Designing a nanobody against a Bythopirellula helix-turn-helix domain protein

The target is a helix-turn-helix domain protein from Bythopirellula: MDIYSEDRITLNQLAKECSRNPSTIWRWHLNGVRGVKLETYVEGGCRFTSRQAHRRFQQRCTDAANGTSPQPKTSIQRERDIQRAEAELAEMGL

The starting nanobody, numbered sequentially along its chain, is: QVQLVESGGGLVQAGGSLTLSCVASGRTSSIVAEGWFRQAPGKEREFVAAIEVKERTTNYADSVKGRFTISRDDAKNTVYLQMNSLKPEETAVYYCAAYTSTDPGKEEDDKIYWGQGTQVTVSS

In silico complex, binder last:
């Protein structure tokens, strides 16, 4: 299902529903968490997401934190990525 | 790596206008989005507006739509917030924020940088 047909919400609405600082939701869109970005789209000059996109983001972040994504990295880089992901998942309440 | 300095705050009558400015310095080429947040006494910092540097998309809190306008001057590394029809409940410290890109190389600090804030006081 594409994001345009899903339940549209703004990033600010998502922040309210998650009881999160809006700055965190914007970071999920712009930088992501361990290479997983919140899916968004532009309509009428504004950025939107969806409730379904948020759930996909949560699942993918959980998978990345558990190390189920097969991506080659150095051992040092892997350790740093794990630490960053754990901190960022704590921001999301996961 | 990025420093932000806000200006333009002050005292204004309800219904009045102010323009806030935020000048970025340092590694400004890493900035991918900028925004404004505000914090009233005893309340959590809340989102006001954001602009994406590349795509120029803008987003506003529902409470300010139609009254506030965010814009950016790339040459000056400056983001502006034009605030019109100000209300007393918009009295707060306004903070500029900058979002930098992810760098998977040797420098891996993805950060939100904050300014020190500028006070806006709207009297009735």
């Amino acid at each position: 299902m594409d994001i345009y047909s899903e339940d549209r919400i703004t990033l600010n609405q998502l922040a309210k529903e998650c009881s999160r600082n809006p700055s965190t939701i914007w970071r999920w869109h712009l930088n992501g968490v361990r290479g997983v970005k919140l899916e968004t789209y532009v309509e009428g000059g504004c950025r939107f997401t969806s409730r379904q996109a948020h759930r996909r983001f949560q699942q993918r972040c959980t998978d990345a934190a558990n190390g189920t994504s097969p991506q080659p990295k150095t051992s040092i880089q892997r350790e740093r990525d794990i630490q960053r992901a754990e901190a960022e998942l704590a921001e999301m309440g996961l | 790596q990025v420093q932000l300095v806000e200006s333009g705050g002050g005292l204004v009558q309800a219904g009045g206008s102010l323009t806030l400015s935020c000048v970025a310095s340092g590694r400004t080429s890493s900035i991918v989005a900028e925004g404004w947040f505000r914090q009233a006494p005893g309340k959590e910092r809340e989102f006001v507006a954001a602009i994406e540097v590349k795509e120029r998309t803008t987003n506003y809190a529902d409470s300010v739509k139609g009254r506030f306008t965010i814009s950016r001057d790339d040459a000056k590394n400056t983001v502006y917030l034009q605030m019109n029809s100000l209300k007393p409940e918009e009295t707060a410290v306004y903070y500029c924020a900058a979002y930098t890109s992810t760098d998977p190389g040797k420098e891996e600090d993805d950060k939100i940088y904050w300014g020190q804030g500028t006070q806006v006081t709207v009297s009735s």

All structures and binding outcomes here are computed predictions, and none has been measured.

Trial 1. As a variant of the starting design, T57→A is predicted to be a weaker binder. The binder's T57, in CDR2, rests against target V42 and G45, on a strand and a nearby loop. With alanine there, the model finds no reliable way to place the binder, so the new contacts are unknown. Trimming threonine to a methyl group plausibly leaves too little side chain to cover this patch. The change is dropped.

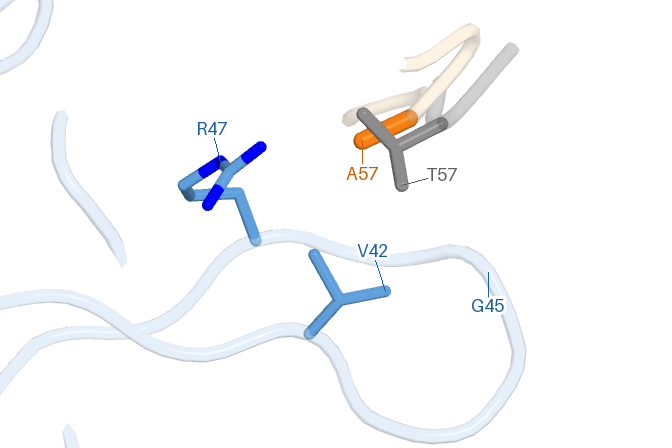
T57→A beside target V42, G45 and R47, with the old side chain in gray, the new one in orange and target residues in blue. Throughout, dashed lines are the polar contacts of just the one model drawn; the description keeps to bonds found in a majority of the models.

Trial 2. The change I112→F presumably makes the binder inferior to the starting design in predicted binding. The binder's I112, in CDR3, lies against S23 and R27 on a target helix, and the variant has no dependable bound structure. Both side chains are hydrophobic, so shape is the likelier issue: a broad, rigid ring may not fit where a branched chain does. Isoleucine stays.

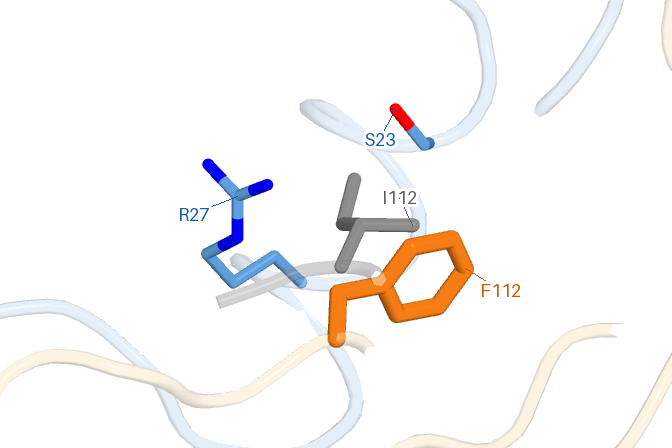
I112→F near target S23 and R27.

Trial 3. Together, N59→D and Y99→E sharply reduce predicted affinity. The binder's N59, in CDR2, contacts target W26 and R47 and hydrogen-bonds to the R47 backbone, while its Y99, in CDR3, covers target W26 and L30. The variant's position on the target is uncertain. Both changes put a negative charge beside the tryptophan, where shedding water would be costly, but their effects cannot be separated. Neither is kept.

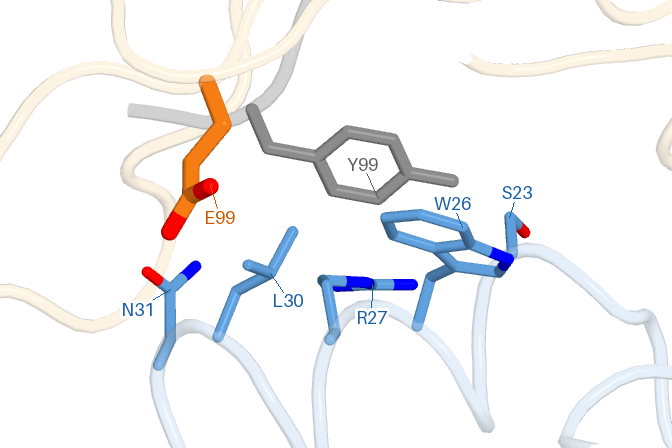
Y99→E among target S23, W26, R27, L30 and N31.

Trial 4. The expected consequence of A50→S is weakened binding. The binder's A50, in CDR2, sits against the ring of target W26, and with serine the model cannot settle on a complex. Serine is only a little larger, which suggests that the trouble is a hydroxyl group pressed against a nonpolar surface without a hydrogen-bond partner. The starting design stands.

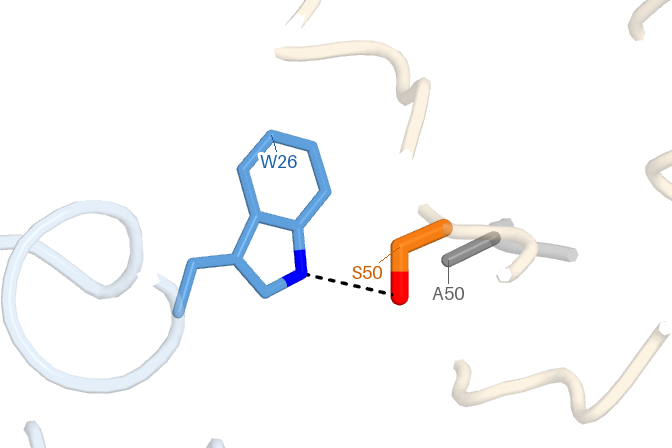
A50→S next to target W26.

Trial 5. Variant A50→M behaves in the model as an improved binder. Methionine contacts target W26 as alanine does, but its long, flexible, nonpolar chain can probably cover more of the ring. Elsewhere, binder Y99 gains a hydrogen bond to the backbone of target S23, while binder E55 loses its salt bridge with target R47 and binder I112 slips off target R27. Read alongside serine, this suggests that position 50 rewards nonpolar bulk. The M50 variant becomes the best design so far.

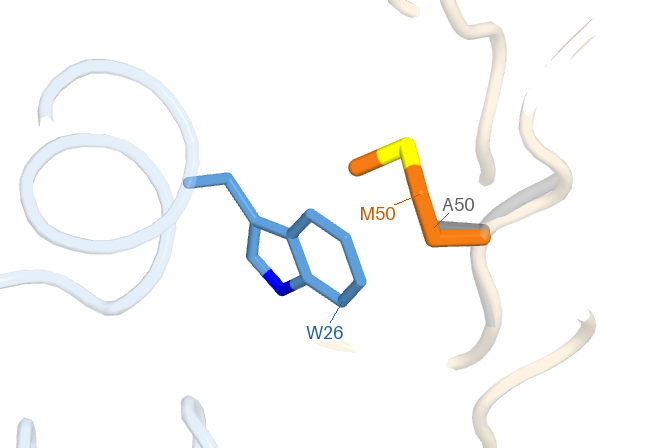
A50→M next to target W26.

Trial 6. With Y99→T and I112→E, the complex is predicted to weaken greatly. The binder's Y99 spans target S23, W26, R27 and L30, whereas threonine reaches only R27 and L30 and loses the backbone hydrogen bond to S23. Binder A33 also leaves target L30. The new E112 looks attractive, adding a hydrogen bond to target S23 and a salt bridge with R27, but these do not rescue the pair. Losing the aromatic ring is a plausible cause, although neither change is tested alone. Both are discarded.

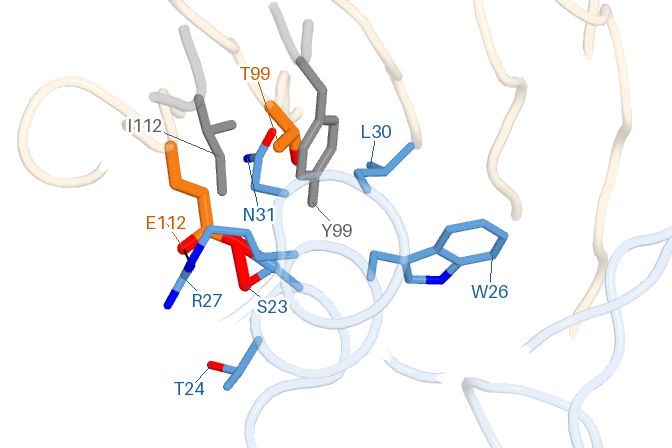
Y99→T and I112→E along target S23, W26, R27 and L30.

Trial 7. As a variant of the best design so far, the pair M50→E and Y99→R is predicted to be a much weaker binder. Both original binder residues lie on target W26, and no trustworthy complex emerges once they are replaced. Glutamate would bring charge to a nonpolar contact, and arginine would sit near the like charge of target R27. Either could be responsible, and both are dropped.

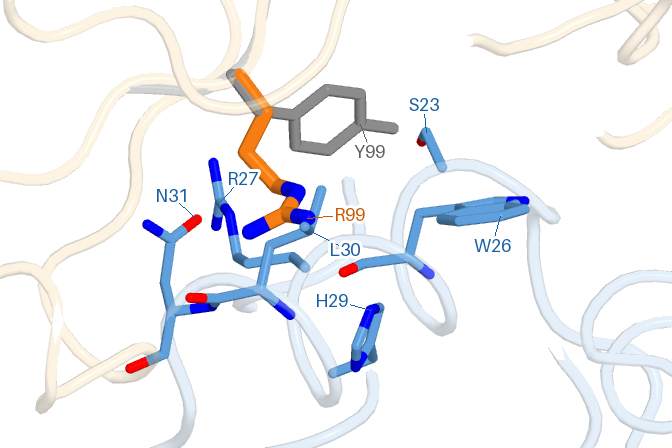
Y99→R, laid onto the earlier design's pose, near target S23, W26, R27 and L30.

Trial 8. In terms of predicted binding, V32→W with I112→M leaves the binder far inferior to the best design so far. The binder's V32, in CDR1, touches target L30, and its I112 touches target S23. The variant cannot be placed with confidence. Tryptophan may be too bulky for the space beside L30, but the methionine could also contribute. Neither change is carried forward.

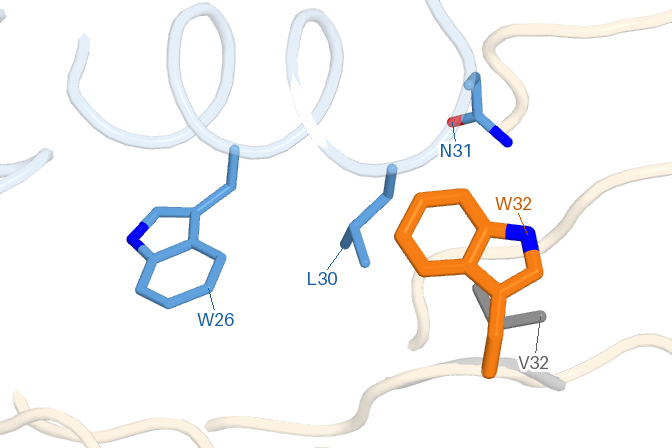
V32→W, laid onto the earlier design's pose, near target W26, L30 and N31.

Trial 9. The K111→D substitution enhances predicted affinity. The binder's K111, in CDR3, only grazes target R27, another positive residue. Aspartate settles against that arginine, forms a salt bridge with it and hydrogen-bonds to target N31. The gain probably comes from replacing a like charge with a short, complementary side chain that suits both polar neighbours. D111 joins M50 in the best design so far.

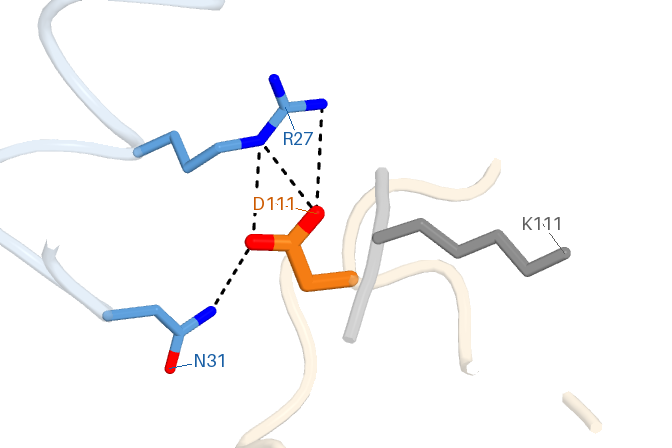
K111→D with target R27 and N31, the old binder laid onto the new pose.

Trial 10. The modelled consequence of E107→S is preserved binding. Neither glutamate nor serine at this CDR3 position makes a lasting contact with the target, so removing the charge appears to cost and gain little. With no advantage to serine, E107 stays.

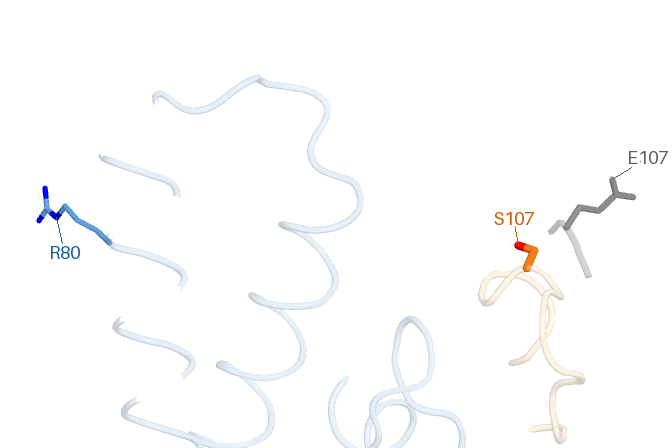
E107→S with target R80.

Trial 11. Variant K106→G is modelled as roughly equivalent to the best design so far. The binder's K106, in CDR3, just brushes target R84, and glycine has no persistent contact. The salt bridge between binder D111 and target R27 also disappears without an evident penalty, a caution against crediting that bridge alone for the gain in trial 9. The change is not adopted.

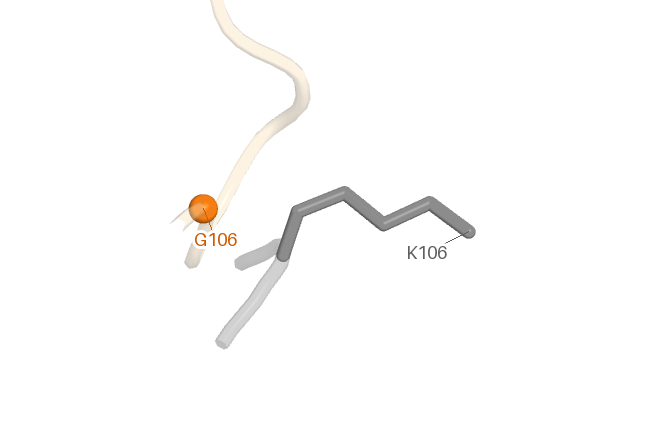
K106→G, with no target residue close enough to be drawn.

Trial 12. Owing to V32→K and I112→L together, the complex is predicted to strengthen. Where binder V32 simply rests on target L30, lysine hydrogen-bonds to the L30 backbone and to target N31, though it also comes near the positive charge of target K37. Binder I112, which by now leans on target R27, gives way to a leucine that only skims S23 and R27. The new hydrogen bonds are a reasonable explanation, but no variant separates the two changes. Both enter the best design so far.

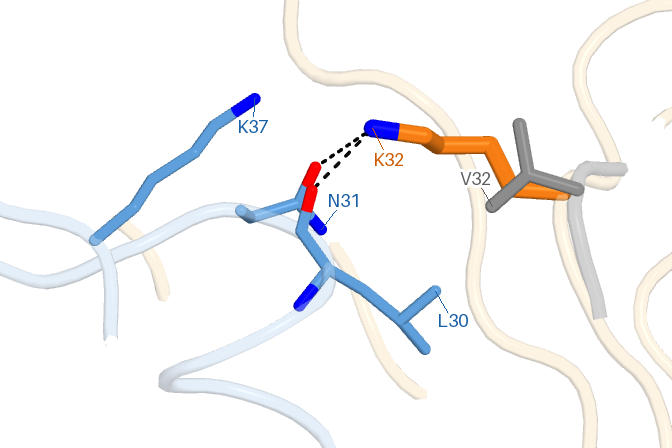
V32→K beside target L30, N31 and K37.

Trial 13. As a variant of the best design so far, R56→G is expected to be a weaker binder. Neither residue at this CDR2 position holds a contact with the target, and binder E108 even gains contact with target V33 and a hydrogen bond to the backbone of target R34. The contacts do not explain the loss. Glycine might loosen the loop next to binder T57, but that is conjecture. R56 is retained.

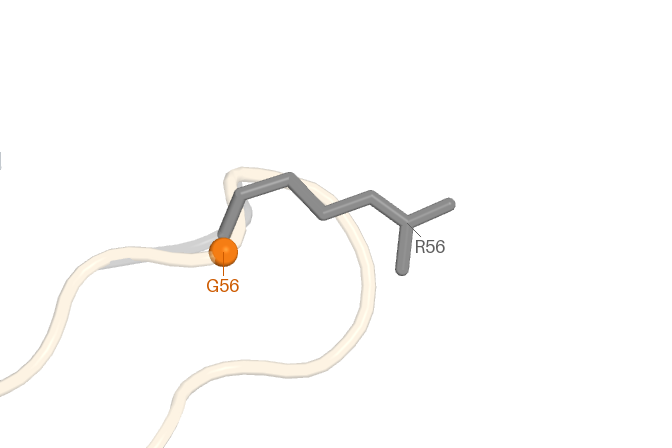
R56→G, with no target residue near enough to be drawn.

Trial 14. The change N59→F makes the binder far inferior to the best design so far in predicted binding. Phenylalanine still contacts target W26 and R47 and adds C46, but it cannot make asparagine's hydrogen bond to the R47 backbone. Binder T57 also leaves target V42 and G45, and binder T58 loses its backbone hydrogen bond with G45. The ring seems to pry CDR2 away from the target's strand and loop, and a new contact between binder E52 and target L30 does not compensate. N59 stays.

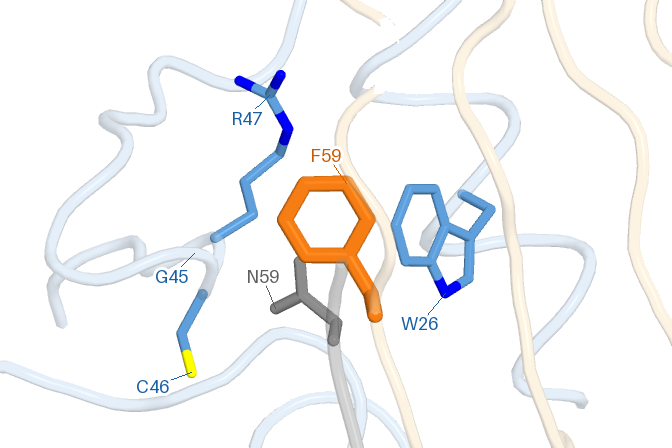
N59→F among target W26, G45, C46 and R47.

Trial 15. The paired substitutions M50→A and E108→Y greatly reduce predicted affinity. Binder A50 still touches target W26, while position 108, in CDR3, has no stable contact as either glutamate or tyrosine. Since this reverses the favorable change of trial 5, thinner coverage of W26 is the likelier cause, though a cost from tyrosine cannot be excluded. Both changes are dropped.

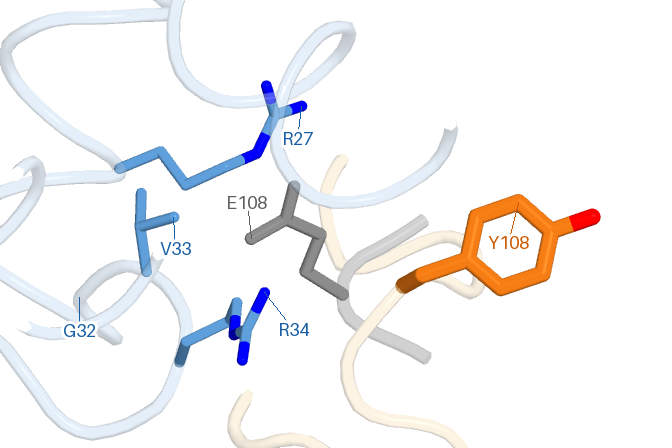
E108→Y with target R27, G32, V33 and R34.

Trial 16. The predicted consequence of E108→W is essentially unchanged binding. Like glutamate, tryptophan at this binder position finds no regular partner on the target. A large hydrophobic side chain appears to add nothing without a surface to lie on. Its tolerance here also fits the inference that M50→A drives the previous result. E108 is kept.

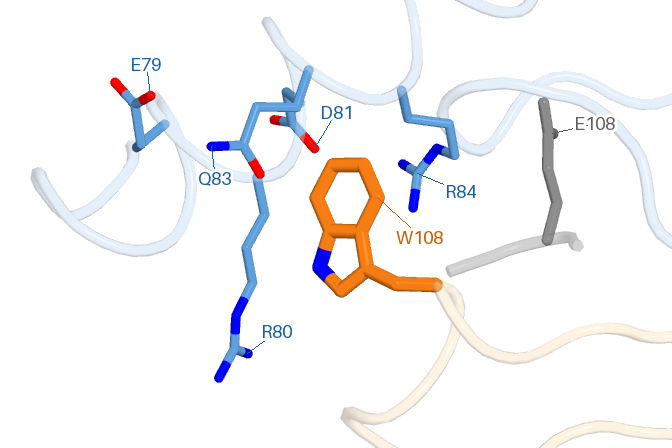
E108→W with target E79, R80, D81, Q83 and R84, the old binder laid onto the new pose.

Trial 17. The variant with E55→S and K106→G behaves in the model much like the best design so far. The binder's E55, in CDR2, is only marginally in touch with target R47, as is the serine that replaces it, so there is no salt bridge left to lose. Binder position 106 stays clear of the target with either residue. Neither change is adopted.

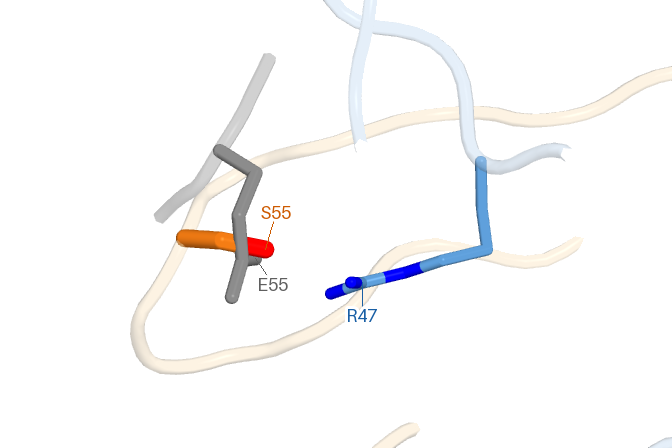
E55→S near target R47.

The best design overall comes from trial 12 and carries V32→K, A50→M, K111→D and I112→L. It is predicted to bind far better than the starting design, with a confidently modelled interface.

Its sequence is: QVQLVESGGGLVQAGGSLTLSCVASGRTSSIKAEGWFRQAPGKEREFVAMIEVKERTTNYADSVKGRFTISRDDAKNTVYLQMNSLKPEETAVYYCAAYTSTDPGKEEDDDLYWGQGTQVTVSS

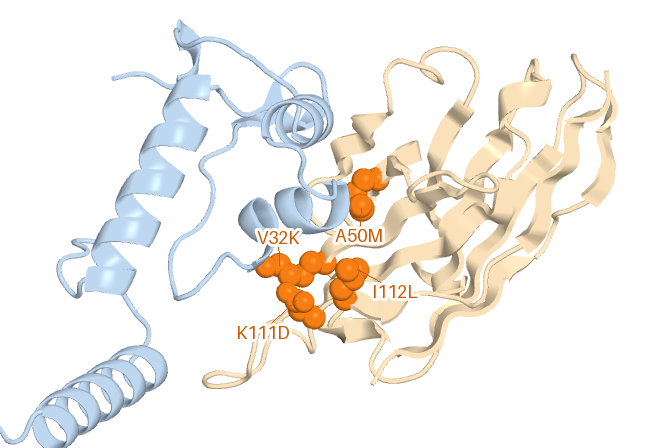
The whole final complex, with the target in pale blue, the binder in pale orange and the side chains that differ from the start as orange spheres.

The predictions favor a binder that surrounds target W26 with nonpolar and aromatic surface. Methionine suits binder position 50 better than alanine or serine, and tyrosine at 99 lies along the target helix from S23 to L30. Every variant replacing Y99 fares far worse, though always with a second change. The binder's framework residues F37, F47 and W114 extend this surface toward target P22 and S23, and its A33 meets L30, but none of these is varied.

Around that core, the predictions favor well-placed polar groups. In the binder's CDR2, T57, T58 and N59 hold the target's V42, G45 and R47, while E52 pairs with target H29 and R47. Binder D111 complements target R27 and N31, and the backbone of binder T100 also bonds to N31. Lysine at binder position 32, reaching the target's L30 backbone and N31, is favored together with leucine at 112.

The predictions argue against polar or charged replacements at binder positions 50 and 99, phenylalanine at 59 or 112, alanine at 57 and glycine at 56. Binder positions 55, 106, 107 and 108 tolerate some changes but show no predicted gain from those tried.